Recognition of a TonB C-terminal domain-containing protein by an antibody Fv

The starting design is an antibody Fv directed at a TonB C-terminal domain-containing protein from Flavobacteriales. Every structure and effect on binding described here is a prediction model's estimate, presumably reasonable but never measured.

Target: MKNLTLLFILCSFFACAQETNTSELKEESPIVYLPKETDVMPVFDGCVLYPTVQENVNCFSAQMNNKFIEIFNSKFDHTKLPKGVVKITYVIGKEGKLKEIKGQGAEELIPYALEVFDEINKDIIYQPAIKNGIPVDVKFSMPFRLQ

Starting design: VH: EVQLVESGGGLIQPGGSLRLSCVVSGFTVSDYRMSWIRQAPGKGLEWVSVIGRYGALLYADSVKGRFTISRDSSQNTLYLQMNSLRAEDTAVYYCARDHNGYDAWGQGTLVTVSS VL: DIQMTQSPSPLSASVGDRVTITCQASQDISNELNWYQQKPGKAPKLLIHDASKLQAGVPSRFSGSGSGTDFTFTISSLQPEDIATYYCQQDYNYPYTFGGGTKVEIK

Modelled complex:
């Protein structure tokens, strides 16, 4: 458990508090980073932490895609499904858990893609992304094409 | 302590509708894949539907277009909306949690579809 | 769809007997095979997952083995409380499917 989040992340809210009394509840403008905007990004199983962000992104994407294809082919007979493209977007939260998972694209394929993504991640708690020494939310996108 | 409690079964005429509920405790309904599984009287078990942690909705072919699985995390409840009911839908309906197999089940609720 | 064929059904045995139930999948399902016990009027109870992994609290007289298409469930020494119907179930491929069940009775 990371009790440290505590002081500094909450202080981020309170550091913005100089504007609290008015309209702005800086409401839910959650800072969600892209991987390249972080100092350390999450690592997917089968990857190590590489020296560059681009290497880490490439490994994460390749390993996630490989696992996705493996699980899709086990769970479903692709010859019985319509062809199309689905994009899964998701956030790896500062607590290491997935959130804000959405599928977009070929509507009939979305449930299948989401189920495979669920299977991949059913027992995973990620190491969160780090920015300026603080765990942060990081957003990913994964396209999937059947055929 | 993990518990699942189904309700909403009963006697209904063909073409009718029922909504089953499954109230869970000891875990959060959205943290696991949740399924409905049914058993016709004196028969075996049949998977009906699943809702995944990320909102995937899958159905057995025999119920597609007629049944809708859903959940309400604020009430920790799983639902099965059953429309256009047929005699062959007569069964005990179980909700079940999927955690390396169906490791927790409710007691079941009986749905009887008869004229 | 993956067909799951159980045998024998039904099965009668004496207390203390070794009981063996087989389950055959219509295609390779790796080790993604579960075994359930169902007593009359009750919900099924998961005994074994991933072909051979015993659930917590399940007596050690129950065991499972196999991979691919052929799976075996064994009760090493049948007890009176083991009277039930036993189901295999694959969770490899949707739709998840169950075997027809094996009703175990004491002679």
């Amino acid at each position: 458990m990371k009790n440290l989040t505590l002081l500094f992340i909450l202080c981020s809210f309170f550091a913005c508090a100089q504007e609290t009394n008015t309209s702005e509840l800086k409401e839910e403008s959650p800072i969600v980073y892209l991987p390249k905007e972080t100092d350390v990004m999450p690592v997917f199983d089968g990857c190590v932490l590489y020296p560059t962000v681009q290497e880490n992104v490439n490994c994460f994407s390749a390993q996630m895609n490989n696992k996705f294809i493996e699980i899709f082919n086990s769970k479903f007979d692709h010859t019985k499904l319509p062809k199309g493209v689905v994009k899964i977007t998701y956030v790896i939260g500062k607590e290491g858990k997935l959130k804000e998972i959405k599928g977009q694209g070929a509507e009939e394929l979305i449930p299948y893609a989401l189920e495979v993504f669920d299977e991949i991640n059913k027992d995973i708690i990620y190491q969160p992304a780090i920015k300026n020494g603080i765990p942060v939310d990081v957003k990913f996108s994964m396209p999937f094409r059947l055929q | 302590e993990v518990q699942l409690v189904e309700s909403g079964g009963g006697l209904i005429q063909p073409g009718g509708s029922l909504r089953l509920s499954c109230v869970v405790s000891g875990f959060t309904v959205s943290d696991y894949r949740m399924s409905w599984i049914r058993q016709a009287p004196g028969k075996g078990l049949e998977w009906v539907s699943v809702i995944g942690r990320y909102g995937a909705l899958l159905y057995a072919d025999s119920v597609k277009g007629r049944f809708t699985i859903s959940r309400d995390s604020s009430q920790n409840t799983l639902y099965l909306q059953m429309n256009s009911l047929r005699a062959e839908d007569t069964a005990v309906y179980y909700c079940a949690r999927d955690h390396n197999g169906y490791d927790a089940w409710g007691q079941g609720t009986l749905v009887t579809v008869s004229s | 769809d993956i067909q799951m064929t159980q045998s024998p059904s039904p099965l009668s045995a004496s207390v203390g007997d070794r009981v063996t139930i087989t389950c055959q999948a219509s295609q390779d399902i790796s080790n993604e095979l579960n075994w359930y016990q169902q007593k009359p009027g009750k919900a099924p109870k998961l005994l074994i997952h991933d072909a051979s992994k015993l659930q917590a609290g399940v007596p050690s007289r129950f065991s499972g083995s196999g991979s691919g298409t052929d799976f075996t469930f064994t009760i090493s020494s049948l007890q009176p409380e083991d009277i039930a119907t036993y189901y295999c179930q694959q969770d490899y491929n949707y739709p998840y499917t169950f075997g027809g069940g094996t009703k175990v009775e004491i002679k």

Numbering runs sequentially along each chain, without an antibody numbering scheme. Antibody residues are labelled heavy-chain or light-chain, and unlabelled residues belong to the target.

The Fv sits against a helix bearing the acidic Glu115, Asp118 and Glu119. Heavy-chain Arg33, in CDR-H1, forms salt bridges with all three. In CDR-H2, heavy-chain Arg53 also pairs with Asp118, while heavy-chain Tyr54, Ala56 and Leu58 cover neighboring, largely nonpolar surface. The light chain, mainly through CDR-L3, holds Ser74, Lys75 and Phe76. Each mutant is made from, and compared with, the best design so far, called the template.

Mutant 1. Heavy-chain leucine 57 goes to lysine, leucine 58 to phenylalanine and asparagine 100 to tyrosine. In the template the first grazes Pro111, the second rests on Phe76, Tyr112 and Glu115, and the third, in CDR-H3, brushes Lys122. Predicted binding is greatly reduced. The new tyrosine hydrogen-bonds to Asp123, but the phenylalanine misses Glu115, heavy-chain Arg33 loses packing on Glu115 and Glu119, and heavy-chain Arg53 loses a hydrogen bond to Asp118. A looser hold on the helix may outweigh the gain.

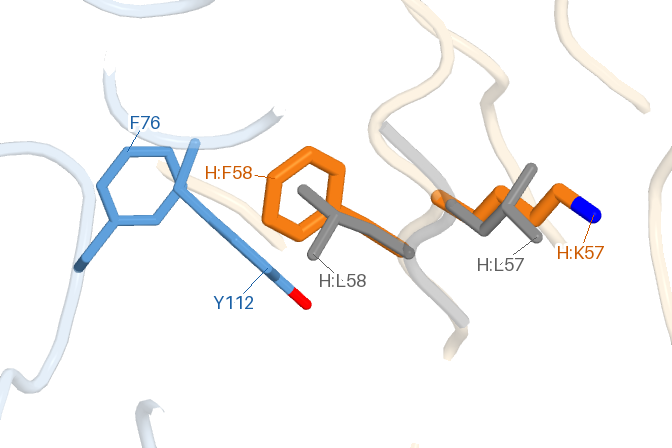
Heavy-chain Phe58 and Lys57 near Phe76 and Tyr112, with the template overlaid; old side chains are gray, new ones orange and target residues blue. Each close-up shows one of several predicted models, with close polar atoms joined by dashes; the discussion ignores those that don't recur across predictions.

Mutant 2. Heavy-chain arginine 33 changes to histidine, heavy-chain leucine 57 to phenylalanine and light-chain aspartate 91 to proline. The arginine bridges the three acids, the leucine lies at the rim, and the aspartate's backbone hydrogen-bonds to Lys75. The calculation strongly disfavors this mutant and finds no reliable pose. Histidine, short and mostly neutral, probably cannot replace the salt bridges, though proline may also distort CDR-L3.

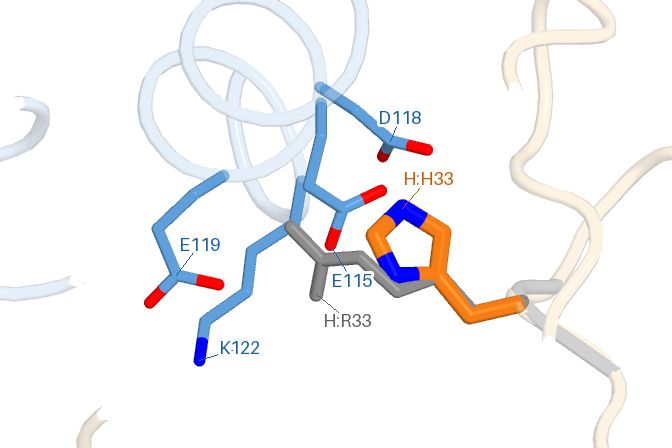
Heavy-chain His33, overlaid on the template's pose, near Glu115, Asp118 and Glu119.

Mutant 3. The mutations are heavy-chain tyrosine 54 to leucine, heavy-chain tyrosine 102 to phenylalanine and light-chain asparagine 93 to lysine. The first site contacts Ile101, Phe117 and Asp118, the second has no lasting contact, and the third hydrogen-bonds to the backbone of Ser74 and Lys75. Predicted binding is essentially unchanged. The leucine trades Phe117 for Leu114, and the lysine reaches the backbone of Asn73, Ser74 and Phe76, perhaps offsetting hydrogen bonds lost by heavy-chain Arg53. The template stays.

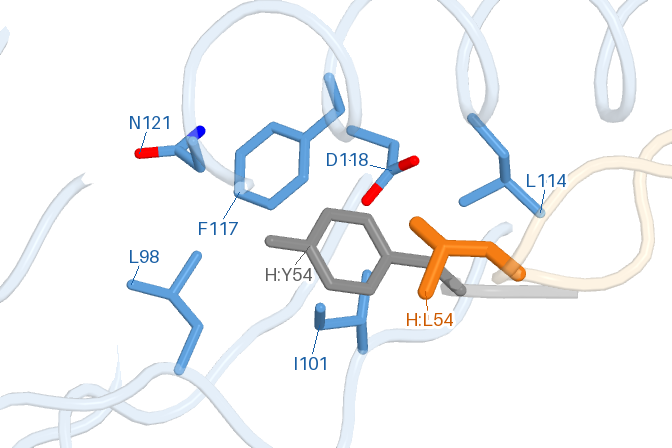
Heavy-chain Leu54 near Ile101, Leu114, Phe117 and Asp118.

Mutant 4. Heavy-chain glycine 52 becomes tyrosine, heavy-chain arginine 53 becomes glycine and light-chain tyrosine 92 becomes glutamate. The original glycine skims Glu115 and Asp118, the arginine engages Asp118, Asn121 and Lys122, and the tyrosine leans on Ser74. The mutant ranks far worse, with no dependable binding mode. Losing a salt bridge while pushing a ring toward the helix is a plausible cause.

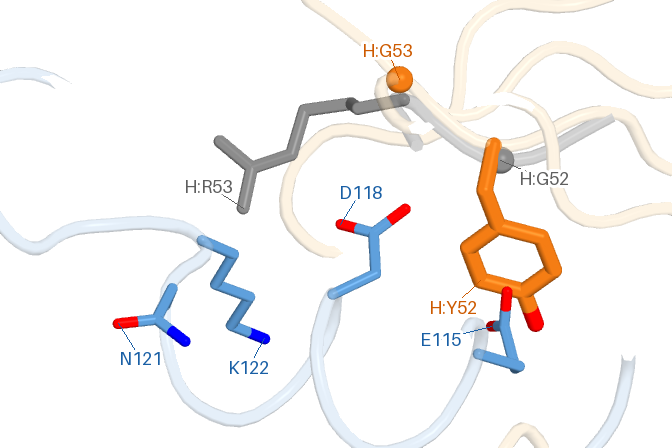
Heavy-chain Gly53 and Tyr52, overlaid on the template's pose, near Glu115, Asp118 and Lys122.

Mutant 5. Heavy-chain glycine 52 goes to glutamate, arginine 53 to isoleucine and tyrosine 54 to arginine, altering a stretch that faces Asp118. Light-chain tyrosine 92, on Ser74, goes to phenylalanine. The set is predicted to be very harmful, and the Fv cannot be placed with confidence. An acid approaches an acidic helix and a charge enters a nonpolar patch, either of which could be costly.

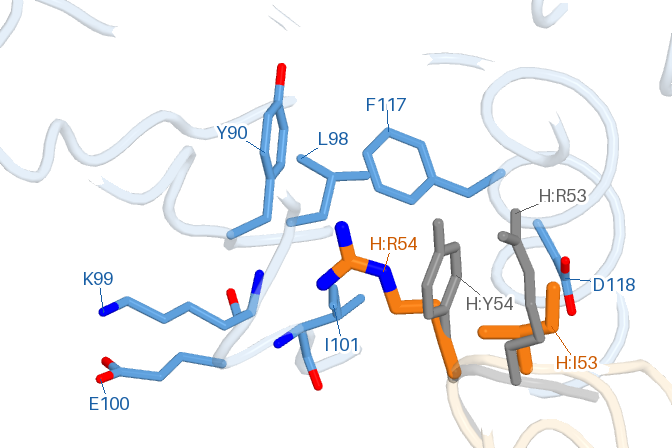
Heavy-chain Arg54 and Ile53, overlaid on the template's pose, near Ile101, Phe117 and Asp118.

Mutant 6. Heavy-chain glycine 52, beside the helix, changes to histidine, and light-chain asparagine 93, bonded to the target backbone, to glutamine. The pair is predicted to weaken binding. The pose shifts, the histidine settles on Phe76 and Glu115, and heavy-chain Arg33 loses its salt bridge to Asp118. The glutamine merely brushes Ser74. Added bulk at the glycine site may be displacing the Fv.

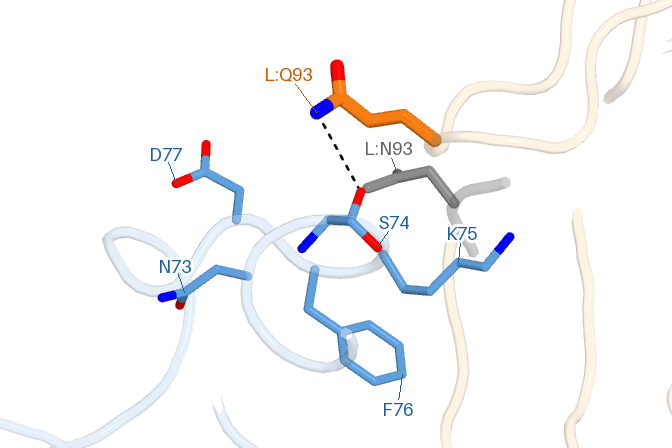
Light-chain Gln93 near Ser74, Lys75 and Phe76.

Mutant 7. Heavy-chain alanine 56, against Pro111, Leu114 and Glu115, becomes tyrosine, and the peripheral heavy-chain leucine 57 becomes lysine. At Ser74 and Lys75, light-chain tyrosine 92 becomes leucine and asparagine 93 becomes lysine. Predicted binding is improved, and all four mutations enter the template. The new tyrosine keeps the alanine's contacts and hydrogen-bonds to Glu115 and Asp118. Light-chain Lys93 lies against Lys75, while the other two touch the target only lightly. A ring with a hydroxyl suits this part nonpolar, part acidic surface, although its contribution is not isolated.

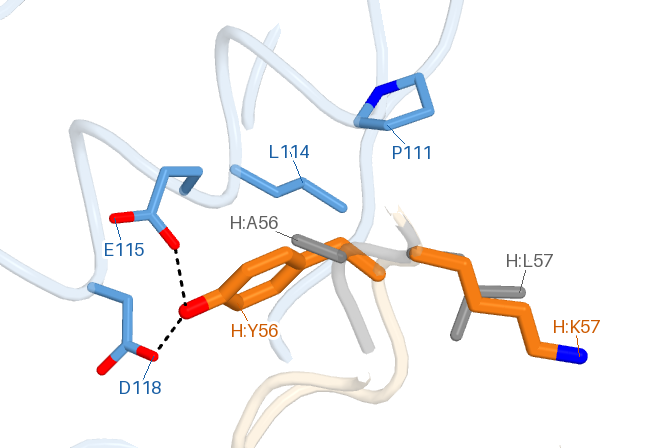
Heavy-chain Tyr56 and Lys57 near Pro111, Leu114, Glu115 and Asp118.

Mutant 8. Along the helix, heavy-chain glycine 52 goes to threonine, tyrosine 54 to leucine and tyrosine 56 to tryptophan, all sites adjoining Asp118. Light-chain leucine 92, grazing Ser74 and Lys75, goes to phenylalanine. The result ranks much worse and lacks a credible pose. Since the heavy-chain leucine was tolerated in mutant 3, crowding by threonine or tryptophan seems more likely.

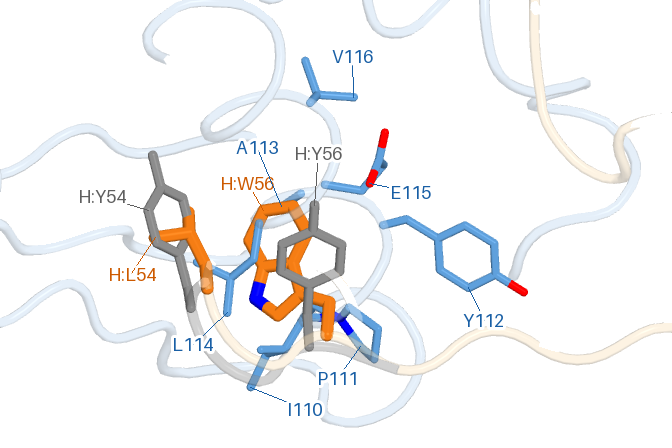
Heavy-chain Trp56 and Leu54, overlaid on the template's pose, near Pro111, Leu114 and Glu115.

Mutant 9. Light-chain leucine 92, at the edge of Ser74, reverts to tyrosine, and light-chain tyrosine 94 changes to isoleucine. The latter site touches Phe76 and Glu115 and makes a main-chain hydrogen bond with Lys75. This mutant is disfavored by the calculation. The isoleucine keeps those interactions and the restored tyrosine rests on Ser74, so the contacts do not explain the decline.

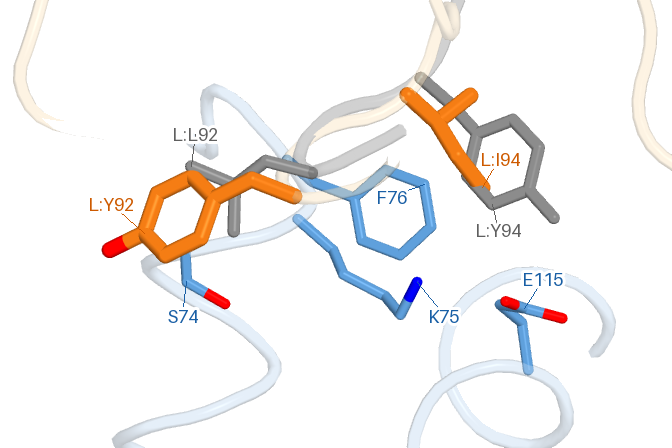
Light-chain Ile94 and Tyr92 near Ser74, Lys75, Phe76 and Glu115.

Mutant 10. Heavy-chain arginine 33, partner of the three acids, becomes glycine. Heavy-chain leucine 58, on Phe76, Pro111, Tyr112 and Glu115, becomes aspartate, and light-chain leucine 92, near Ser74, becomes isoleucine. Predicted binding is sharply reduced, and no convincing complex emerges. Removing the cation and adding a carboxylate near Glu115 probably both work against the charge match.

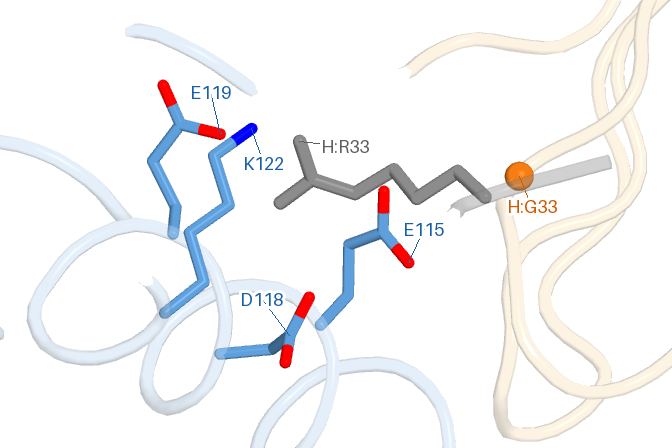
The heavy-chain Arg33 to glycine mutation near Glu115, Asp118 and Glu119.

Mutant 11. Heavy-chain arginine 33 goes to valine, arginine 53 to tyrosine and tyrosine 56 to proline; all three original side chains engage Asp118. Light-chain tyrosine 94, on Phe76 and Glu115, goes to tryptophan. These mutations are predicted to weaken binding severely, leaving the pose undetermined. The loss of both arginines' salt bridges may be explanation enough.

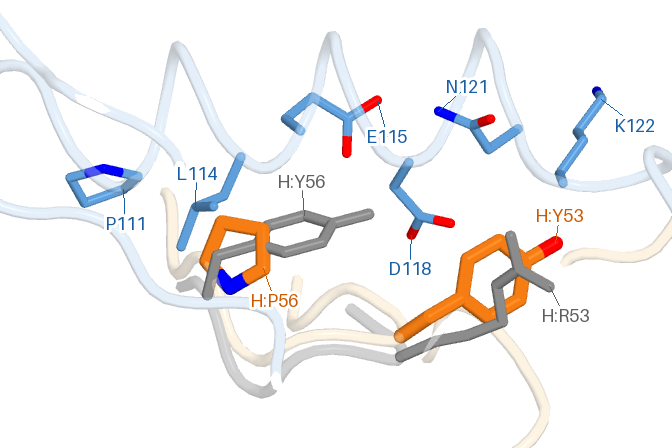
Heavy-chain Pro56 and Tyr53, overlaid on the template's pose, near Leu114, Glu115 and Asp118.

Mutant 12. Heavy-chain tyrosine 54, on Ile101, Phe117 and Asp118, changes to phenylalanine, and heavy-chain tyrosine 56, hydrogen-bonded to Glu115 and Asp118, to aspartate. The pair is predicted to be very harmful. The phenylalanine preserves its predecessor's contacts, whereas the aspartate forfeits both hydrogen bonds and puts negative charge beside Glu115. Repulsion and lost bonding there are the likely cause.

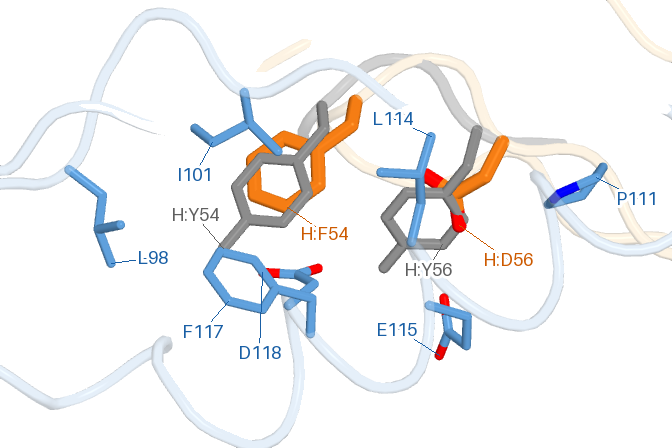
Heavy-chain Asp56 and Phe54 near Ile101, Glu115, Phe117 and Asp118.

Mutant 13. Heavy-chain leucine 58, on the Phe76 and Tyr112 patch, becomes phenylalanine. Heavy-chain tyrosine 102 becomes phenylalanine and light-chain glutamate 32 becomes tyrosine; neither has a persistent target contact in this template. The mutant ranks better and becomes the template. Heavy-chain Phe58 meets the same residues as the leucine, light-chain Tyr32 brushes Glu119, and light-chain Leu92 gains a backbone hydrogen bond to Lys75, while three other hydrogen bonds disappear. Aromatic packing or removal of an acid near Glu119 may help, but the contacts give no clear answer.

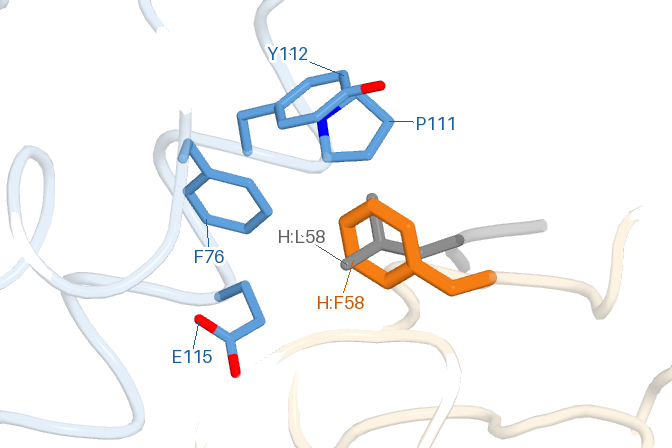
Heavy-chain Phe58 near Phe76, Pro111, Tyr112 and Glu115.

Mutant 14. In CDR-H3, heavy-chain aspartate 98, which has no stable target contact, goes to glycine, and heavy-chain asparagine 100, skimming Lys122 and Asp123, goes to tyrosine. The pair is predicted to be helpful, and both are carried forward. The tyrosine lies against both target residues and hydrogen-bonds to Asp123, while heavy-chain His99 gains packing and a backbone hydrogen bond with Lys122. The glycine may let the loop settle closer. This tyrosine, like heavy-chain Lys57 and Phe58, appeared in the disfavored mutant 1, so context evidently matters.

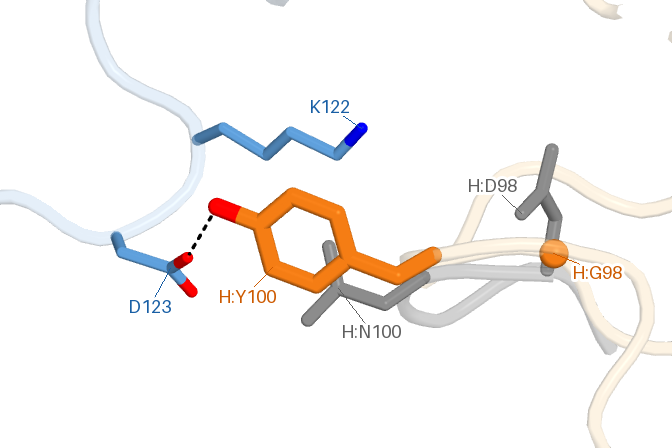
Heavy-chain Tyr100 and Gly98 near Lys122 and Asp123.

Mutant 15. Heavy-chain arginine 33, at the acidic cluster, changes to glutamate, and heavy-chain tyrosine 54, on the Ile101 patch, to phenylalanine. Light-chain leucine 92, at Ser74 and Lys75, changes to tryptophan, and light-chain tyrosine 94, hydrogen-bonded to Glu115, to glutamate. The calculation heavily disfavors the combination and offers no trustworthy pose. Two new carboxylates facing Glu115 probably turn attraction into repulsion.

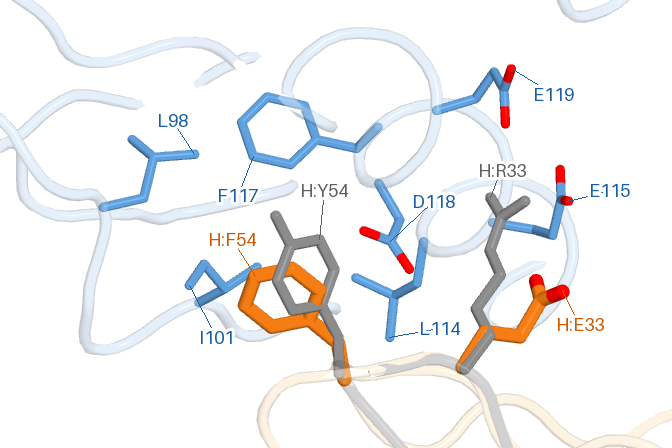
Heavy-chain Phe54 and Glu33, overlaid on the template's pose, near Glu115, Phe117, Asp118 and Glu119.

Mutant 16. Heavy-chain arginine 33, spanning the three acids, becomes lysine; heavy-chain glycine 52, beside Asp118, becomes serine; and light-chain tyrosine 32, grazing Glu119, becomes arginine. Predicted binding is reduced. The lysine bridges only Glu115, and the serine makes no lasting contact. The new arginine pairs with Glu119 but sits close to Lys75 and Lys122. A single ammonium group apparently cannot match the reach of arginine's broad guanidinium, though the other mutations may share the cost.

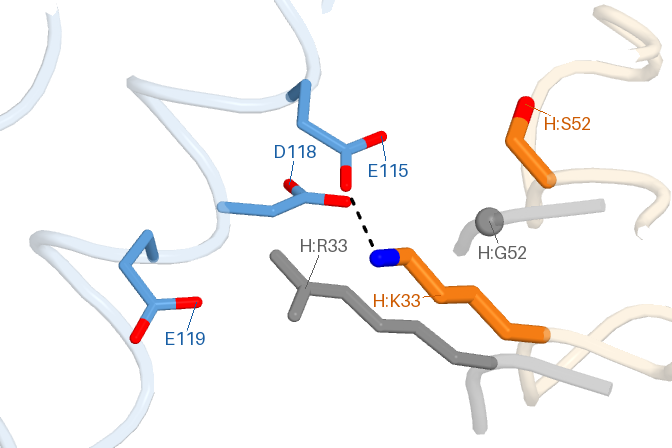
Heavy-chain Lys33 and Ser52 near Glu115, Asp118 and Glu119.

The best design is mutant 14, which ranks far above the start and has a confidently predicted interface. It carries heavy-chain Tyr56, Lys57, Phe58, Gly98, Tyr100 and Phe102, with light-chain Tyr32, Leu92 and Lys93.

Final design: VH: EVQLVESGGGLIQPGGSLRLSCVVSGFTVSDYRMSWIRQAPGKGLEWVSVIGRYGYKFYADSVKGRFTISRDSSQNTLYLQMNSLRAEDTAVYYCARGHYGFDAWGQGTLVTVSS VL: DIQMTQSPSPLSASVGDRVTITCQASQDISNYLNWYQQKPGKAPKLLIHDASKLQAGVPSRFSGSGSGTDFTFTISSLQPEDIATYYCQQDLKYPYTFGGGTKVEIK

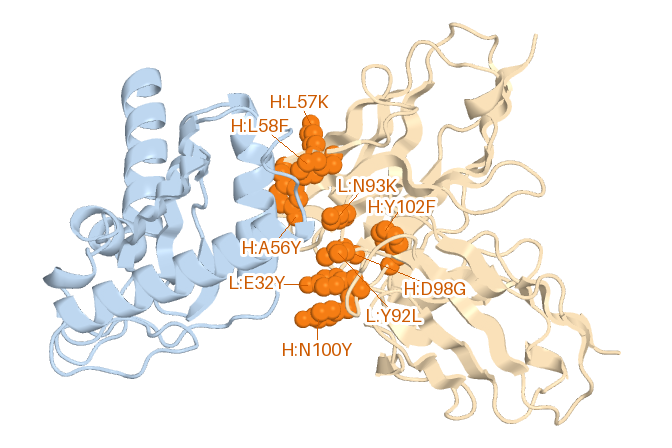
The final complex, with the target pale blue, the Fv pale orange and side chains that differ from the start as orange spheres.

The predictions favor a binder that meets the acidic helix with arginines: heavy-chain Arg33 across Glu115, Asp118 and Glu119, and heavy-chain Arg53 on Asp118. Around them they favor aromatic side chains. Heavy-chain Tyr54 covers Ile101, Leu114 and Phe117, although leucine can be tolerated there. Heavy-chain Tyr56 combines packing with a hydrogen bond to Asp118, heavy-chain Phe58 and light-chain Tyr94 cover Phe76, and heavy-chain His99 and Tyr100 extend the interface to Lys122 and Asp123. On the other flank, light-chain Leu92 and Lys93 hold Ser74 and Lys75.

The predictions disfavor replacing either arginine, placing carboxylates near Glu115, and adding any tested side chain at heavy-chain Gly52. Because the mutations always come in groups, these preferences are inferred from recurring patterns and remain uncertain for any single position.